# Nanobody replacements against phosphopantothenoylcysteine decarboxylase

A loop proline on the target, held by three binder phenylalanines, marks this site in the starting complex. The target comes from bacterial phosphopantothenoylcysteine decarboxylase/phosphopantothenate--cysteine ligase, and the binder is a nanobody. Every structure and effect on binding here rests on computation, with no experiment behind it.

Target sequence: MNILFQLSGSIACYKACTVVSRLVQAGHTVQCVATESALKFIGAATLEGLSGRALLTETFAPGRWMEHIELNRWADISVLCPATANRLNKMASGVADDLLGNLWLTHDFAKPLFVAPAMNTRMWTHPVTQESVQKLESLGVTILRPDAGNLACGDVGEGRLMEPDAILRAILA

Starting nanobody: QLQLVESGGGLVQAGGSMRLSCAASRNIRNYYMGWHRQAPGKQRELVAKIFFRFIEYADSVKGRFTISRDNTKNTVYLQMNSLKVEDTAVYYCAAHLPGYPPDYWGQGTQVTVSS

In silico complex, binder last:
Amino acid sequence: MNILFQLSGSIACYKACTVVSRLVQAGHTVQCVATESALKFIGAATLEGLSGRALLTETFAPGRWMEHIELNRWADISVLCPATANRLNKMASGVADDLLGNLWLTHDFAKPLFVAPAMNTRMWTHPVTQESVQKLESLGVTILRPDAGNLACGDVGEGRLMEPDAILRAILA
Amino acid sequence: QLQLVESGGGLVQAGGSMRLSCAASRNIRNYYMGWHRQAPGKQRELVAKIFFRFIEYADSVKGRFTISRDNTKNTVYLQMNSLKVEDTAVYYCAAHLPGYPPDYWGQGTQVTVSS
């Protein structure tokens, strides 16, 4: 399968790298797309090494306007992992100020999109975030809900990225 | 809660056609939707399943059965053509989210194929 793998900026990016590696090892073609903020958590060279393909990050490259449409046409499935609260809320409101936003607004709804949120529990439980999740689900997006677990502050709550094994089971079911 | 209600079963002569429907109580776009069947004295078996454009059929029904869905009506269909006596069974609609086993089942509808 051709997999369009999209990353937004979260400490959970290292878990997303595990998912990319296993998809490639299973014989799938993985094209990674990352936000600038994702590159603060994981290096471009890591994603390129894992996928065996150049990483895509730029929205405004001259002569490349139609790449988001071509990427969506190329993809058999699309994955957004990790997805921040910022990313979810932008998607739900139709903000397309980067490559990921343009990929979302040109998404082919005949194909599955999996979104794996990762964020602080307060962000996850915020009414605006939950409304965005509900809206995306109503549009046919599959939300891979975050796990409950220990947070860096010692609290327990939902917000941790779904474990890579569970993500793989959902995408490859 | 997802509720599934099958309809369209009944008696049909061998070589005939029949269409089953499964009405869901809510949006099914994100579910694997499928049909299973159970003949007397046998275990329940998968007949067909659908998730977006990914479709799977049991070998025994390939080329004769077609699964489809209408997301605007939250309904899944099984078109059964060239029916055989061995297709006689109770047919169940089932649903699951990706990565989970089937969690939601309908009550079943009887399909009887007479020679």

Numbering is sequential along each chain, with no antibody scheme. Each design makes binder replacements in the running best, initially the starting nanobody.

## The CDR2 turn and CDR3

When R53N is applied, binding should stay about the same. In CDR2, R53 lies against target K111, putting two positive charges close together. N53 gives up that contact and makes a backbone-to-backbone hydrogen bond with target A110, while binder Y100 gains contacts with target I143 and R145. These apparent gains bring no clear benefit, and R53 stays.

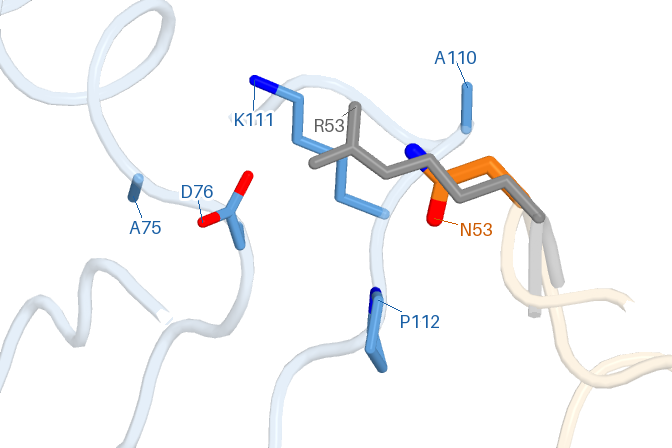
R53N, with the old side chain gray, the new one orange, and target residues including A110, K111 and P112 blue. Each close-up shows one of several predicted models, with close polar atoms joined by dashes; a bond that most other predictions lack is treated as absent in the text.

Here's what P98N+G99A does to this binder: it sharply lowers predicted affinity. In CDR3, P98 rests on target F114, T142 and A170, while G99 grazes target R169, A170 and A173. The variant cannot be placed reliably. Asparagine may suit this largely nonpolar patch poorly, or alanine may strain the loop, but the effects are not separated.

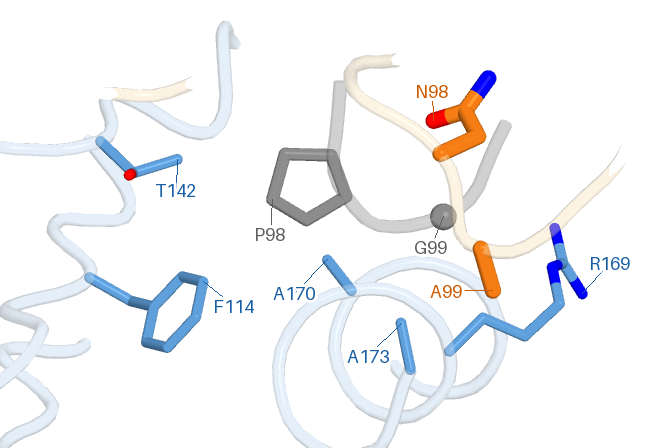
P98N+G99A laid onto the earlier pose, beside target F114, T142 and A170.

Re: G99D, the binder is expected to hold the target far more loosely. Although target R169 offers an opposite charge nearby, no dependable pose emerges. Since G99 makes so little contact, its value probably lies in its small size or backbone freedom.

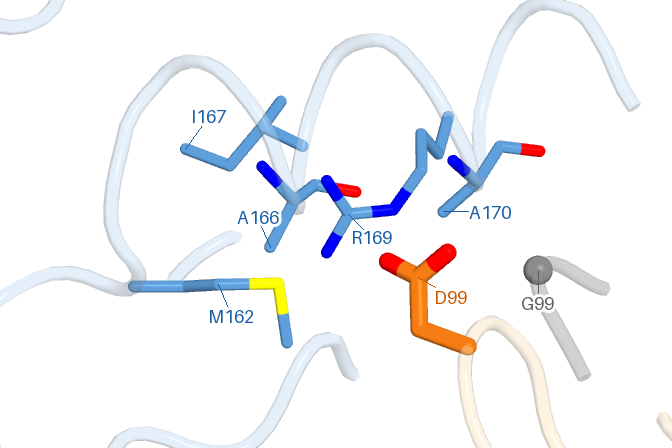
G99D beside target A166, R169 and A170.

## CDR1 and the CDR2 rings

Here's the takeaway for R29Q: modelled binding deteriorates. In CDR1, R29 lies against target G140. Glutamine is shorter and uncharged, so reach or charge could matter, though its own contacts are uncertain.

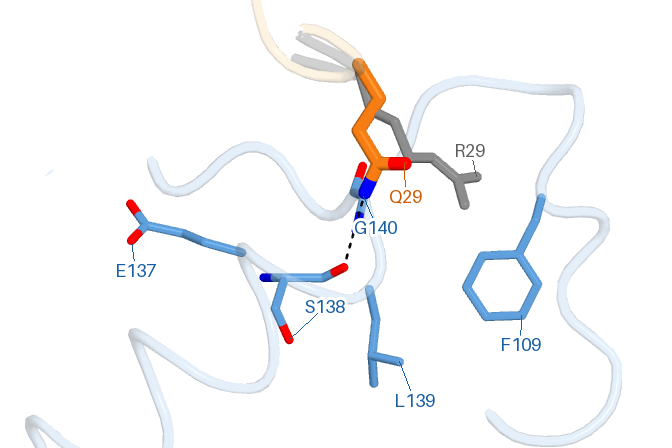
R29Q near target S138, L139 and G140.

Where F52R+G99E is made, predicted affinity falls steeply. Binder F52 covers target A110, K111 and P112, and arginine would bring a positive charge toward that lysine. G99E again puts an acid where aspartate fares badly. Either could be responsible, and there is no trustworthy pose to inspect.

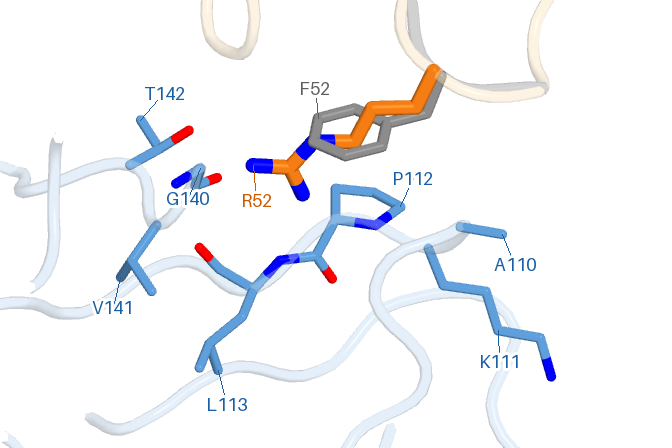
F52R laid onto the earlier pose, near target A110, K111 and P112.

When F51I is applied, contact with the target should weaken greatly. Binder F51 sits against target P112 and F114, both good partners for an aromatic ring. Isoleucine is also hydrophobic, yet leaves the binding geometry unresolved, suggesting that the ring's reach and flat face matter.

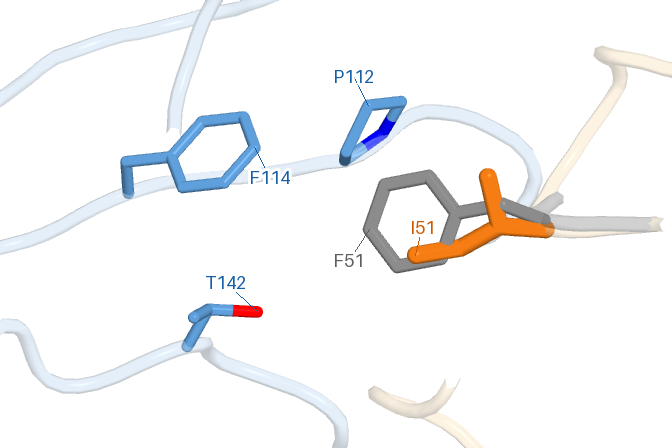
F51I laid onto the earlier pose, with target P112, F114 and T142.

Here's what Y32R does: it raises predicted affinity. In CDR1, Y32 touches target A173 and hydrogen-bonds to its backbone. R32 keeps both interactions and adds bonds to the backbones of target A170 and I171. A helix ends here, and arginine's positive charge and multiple donors plausibly suit its exposed carbonyls.

Elsewhere, binder F54 gains contact with target D76 and binder Y100 bonds to and leans on target R145, while binder N27 loses its bond to the target S138 backbone. This design becomes the running best.

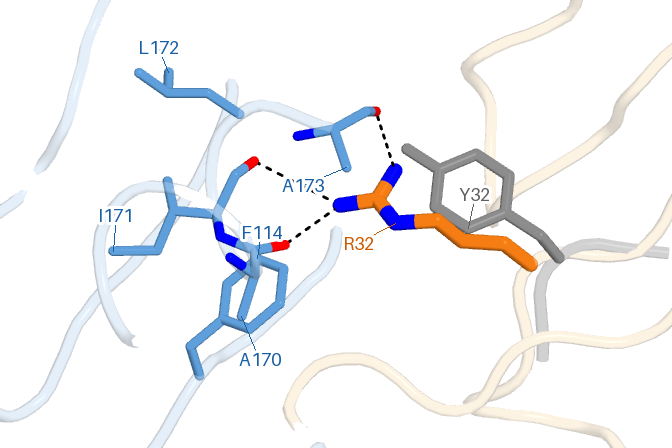
Y32R beside target A170, I171 and A173.

## Around the target's P112 and G140 loops

Re: F52M, the modelled binder holds on far more loosely than the running best. Methionine keeps the position nonpolar, but yields no convincing placement. A flexible chain seems a poor substitute for a ring spread across target A110, K111 and P112.

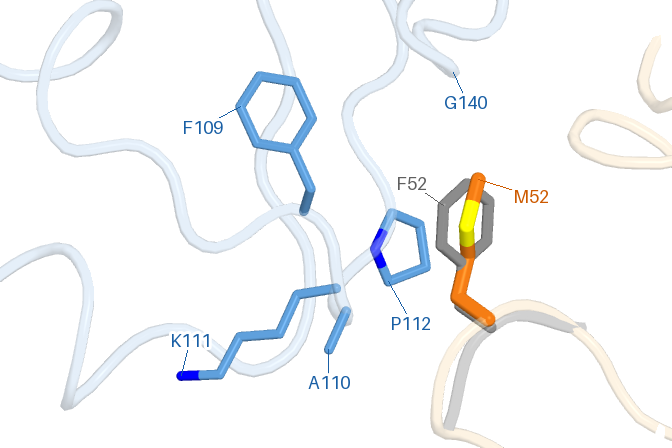
F52M beside target A110, K111 and P112.

The takeaway for N30D is that computed binding deteriorates badly. Binder N30 hydrogen-bonds to the backbone of target V141. Aspartate has nearly the same shape, but is charged and has no side-chain donor. That could break the bond, although the variant's pose is too uncertain to show it.

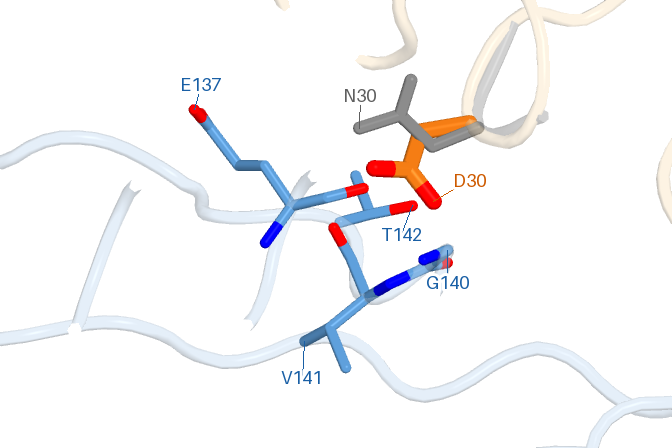
N30D laid onto the earlier pose, near target E137, G140 and V141.

Where N30Y is made, expected affinity drops sharply, again without a settled pose. Tyrosine can donate a hydrogen bond, but from the far end of a bulky ring. Together with N30D, this suggests that the target V141 backbone needs a compact, neutral partner.

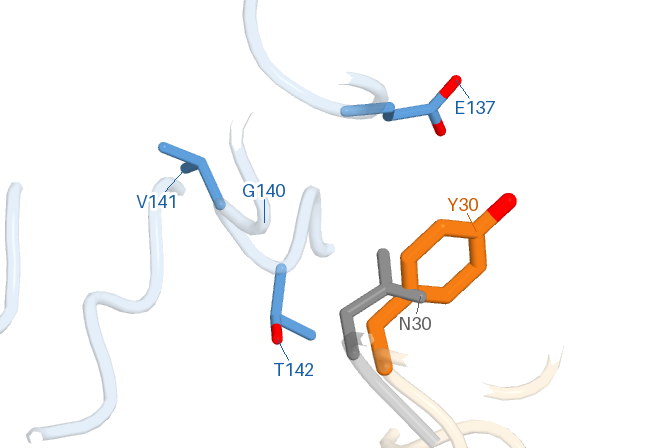
N30Y near target G140, V141 and T142.

When F52Q is applied, binding should weaken greatly. A polar amide replaces the ring lying over target A110, K111 and P112, and its position cannot be established. As with methionine, losing the broad aromatic face is a likely cause.

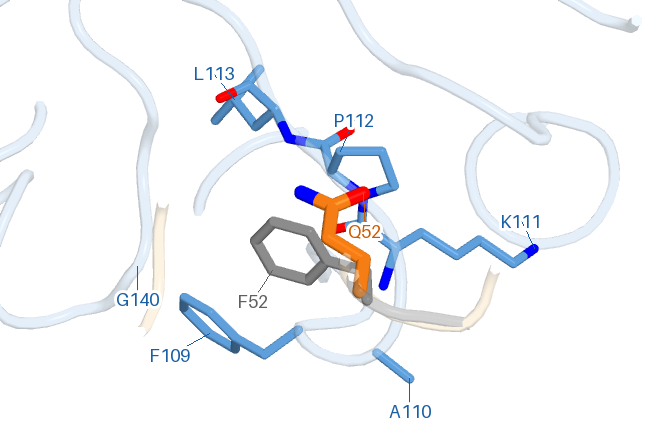
F52Q laid onto the earlier pose, beside target A110, K111 and P112.

Here's what N30D+F54H does: it lowers modelled affinity by a wide margin. In the running best, N30 bonds to target V141 and F54 nestles against target M1, D76, I77 and P112. The new contacts cannot be read with confidence. N30D alone causes a large loss, so this pair says little about histidine.

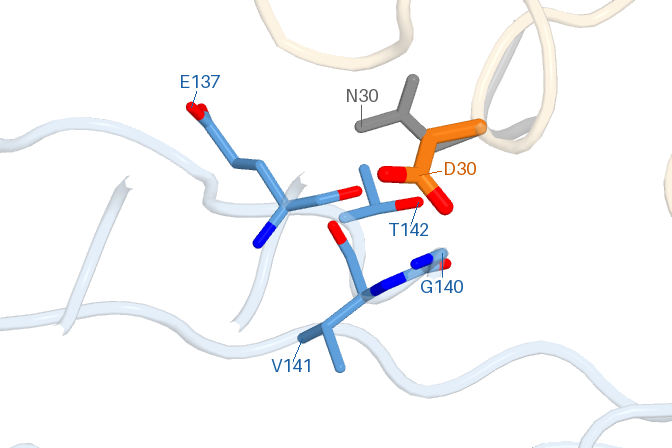
N30D from the paired design, laid onto the earlier pose near target G140 and V141.

Re: R29Y+R32Y, the binder is predicted to grip the target much more loosely. Binder R29 now touches target L139 and G140 and bonds to the L139 backbone, while binder R32 caps the target helix. Restoring Y32 presumably surrenders the arginine's extra bonds. R29Y may add to the cost, but it is not tested alone and the pair has no reliable geometry.

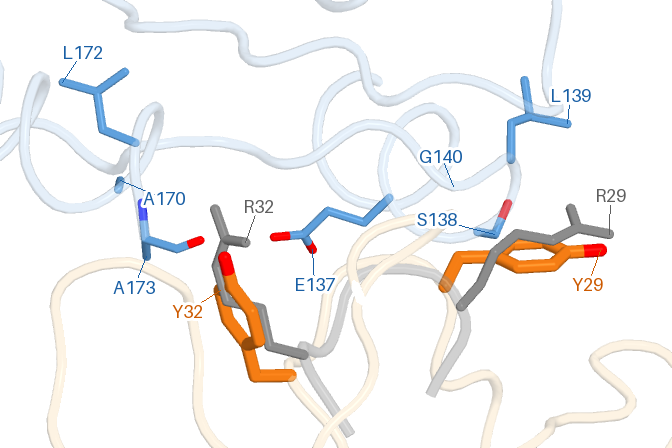
R29Y+R32Y with target L139, G140, A170 and A173.

## CDR2 and the interface rim

Where R53N+P102E is made, computed affinity climbs. Binder R53 here contacts target A110 and K111; N53 keeps both contacts and adds a backbone-to-backbone bond with A110. In CDR3, neither P102 nor E102 touches the target consistently.

R53N alone is about neutral in the starting nanobody, where it forms the same bond, so the contacts do not fully explain this gain. It could come from P102E, the combination or the R32 background. Both replacements join the running best.

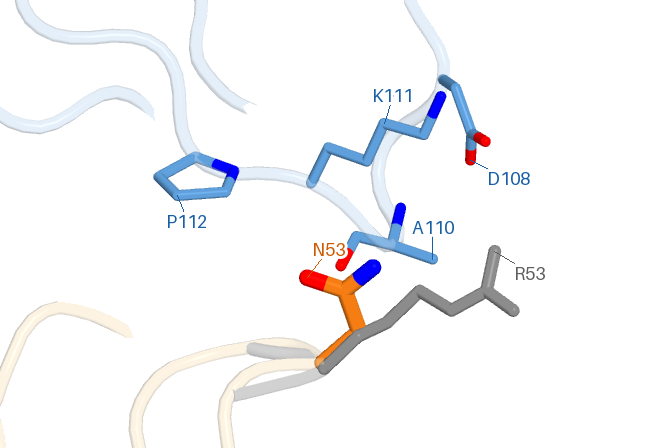
R53N beside target D108, A110, K111 and P112.

When F52L+F54Y is applied, the hold on the target should weaken severely. Both original rings touch target P112, and the variant finds no clear binding mode. Leucine removes the aromatic face at binder position 52, like the other unfavorable replacements there. Tyrosine adds a hydroxyl that might crowd target D76 or I77, but its share is unknown.

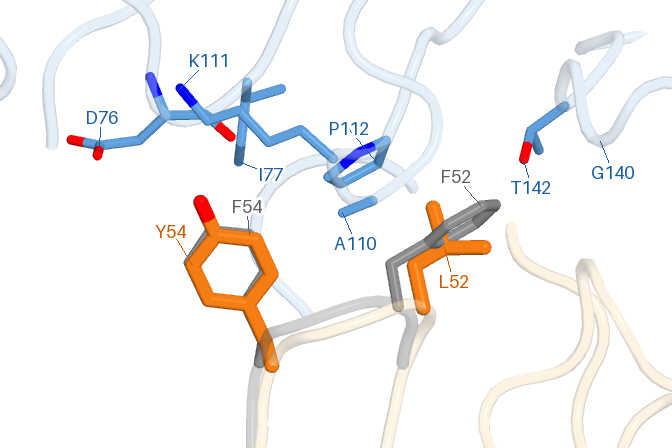
F52L+F54Y laid onto the earlier pose, with target D76, I77, K111 and P112.

Here's the takeaway for F54H: predicted binding improves. Binder H54 loses phenylalanine's contact with target M1, keeps those with D76, I77 and P112, and adds a hydrogen bond to the D76 backbone. Histidine seems to suit this spot because it combines a flat ring with a polar nitrogen. This also points to N30D as the likely liability in N30D+F54H. The replacement is kept.

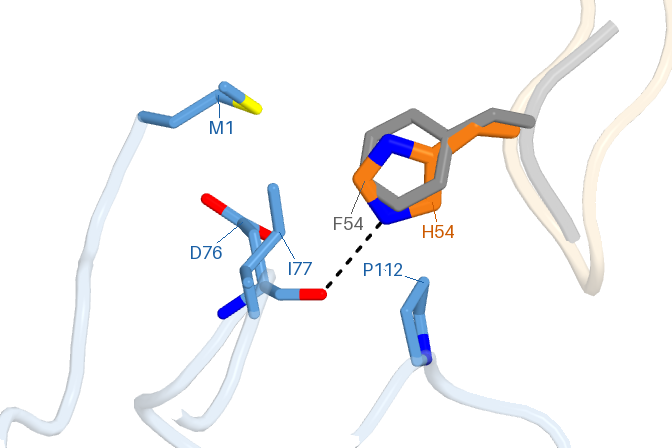
F54H beside target M1, D76, I77 and P112.

## The whole interface

The best design overall is Y32R+R53N+F54H+P102E. It is predicted to bind far better than the start, with a confidently modelled interface.

Final nanobody: QLQLVESGGGLVQAGGSMRLSCAASRNIRNYRMGWHRQAPGKQRELVAKIFFNHIEYADSVKGRFTISRDNTKNTVYLQMNSLKVEDTAVYYCAAHLPGYPEDYWGQGTQVTVSS

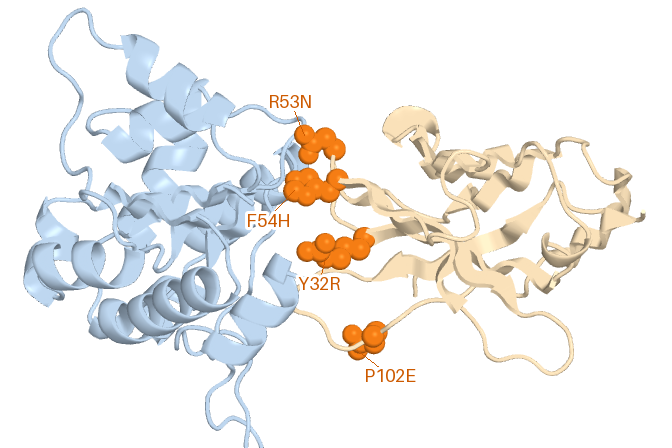
The final complex, with the target pale blue, the binder pale orange and the side chains that differ from the start as orange spheres.

The predictions favor a binder that surrounds target P112 with rings and offers hydrogen bonds to exposed target backbone. In CDR2, that means phenylalanines at 51 and 52 and histidine at 54. In CDR1, it means arginine at 29 and a compact asparagine at 30 along the target's G140 loop, plus arginine at 32 for the helix end. In CDR3, P98 covers target F114, G99 stays small, and Y100 meets target R145. Binder N53 and E102 are supported only as a pair.

The replacements to avoid, on these predictions, are nonaromatic side chains at binder positions 51 and 52, an acid or bulky ring at 30, glutamine at 29, and an acid at 99.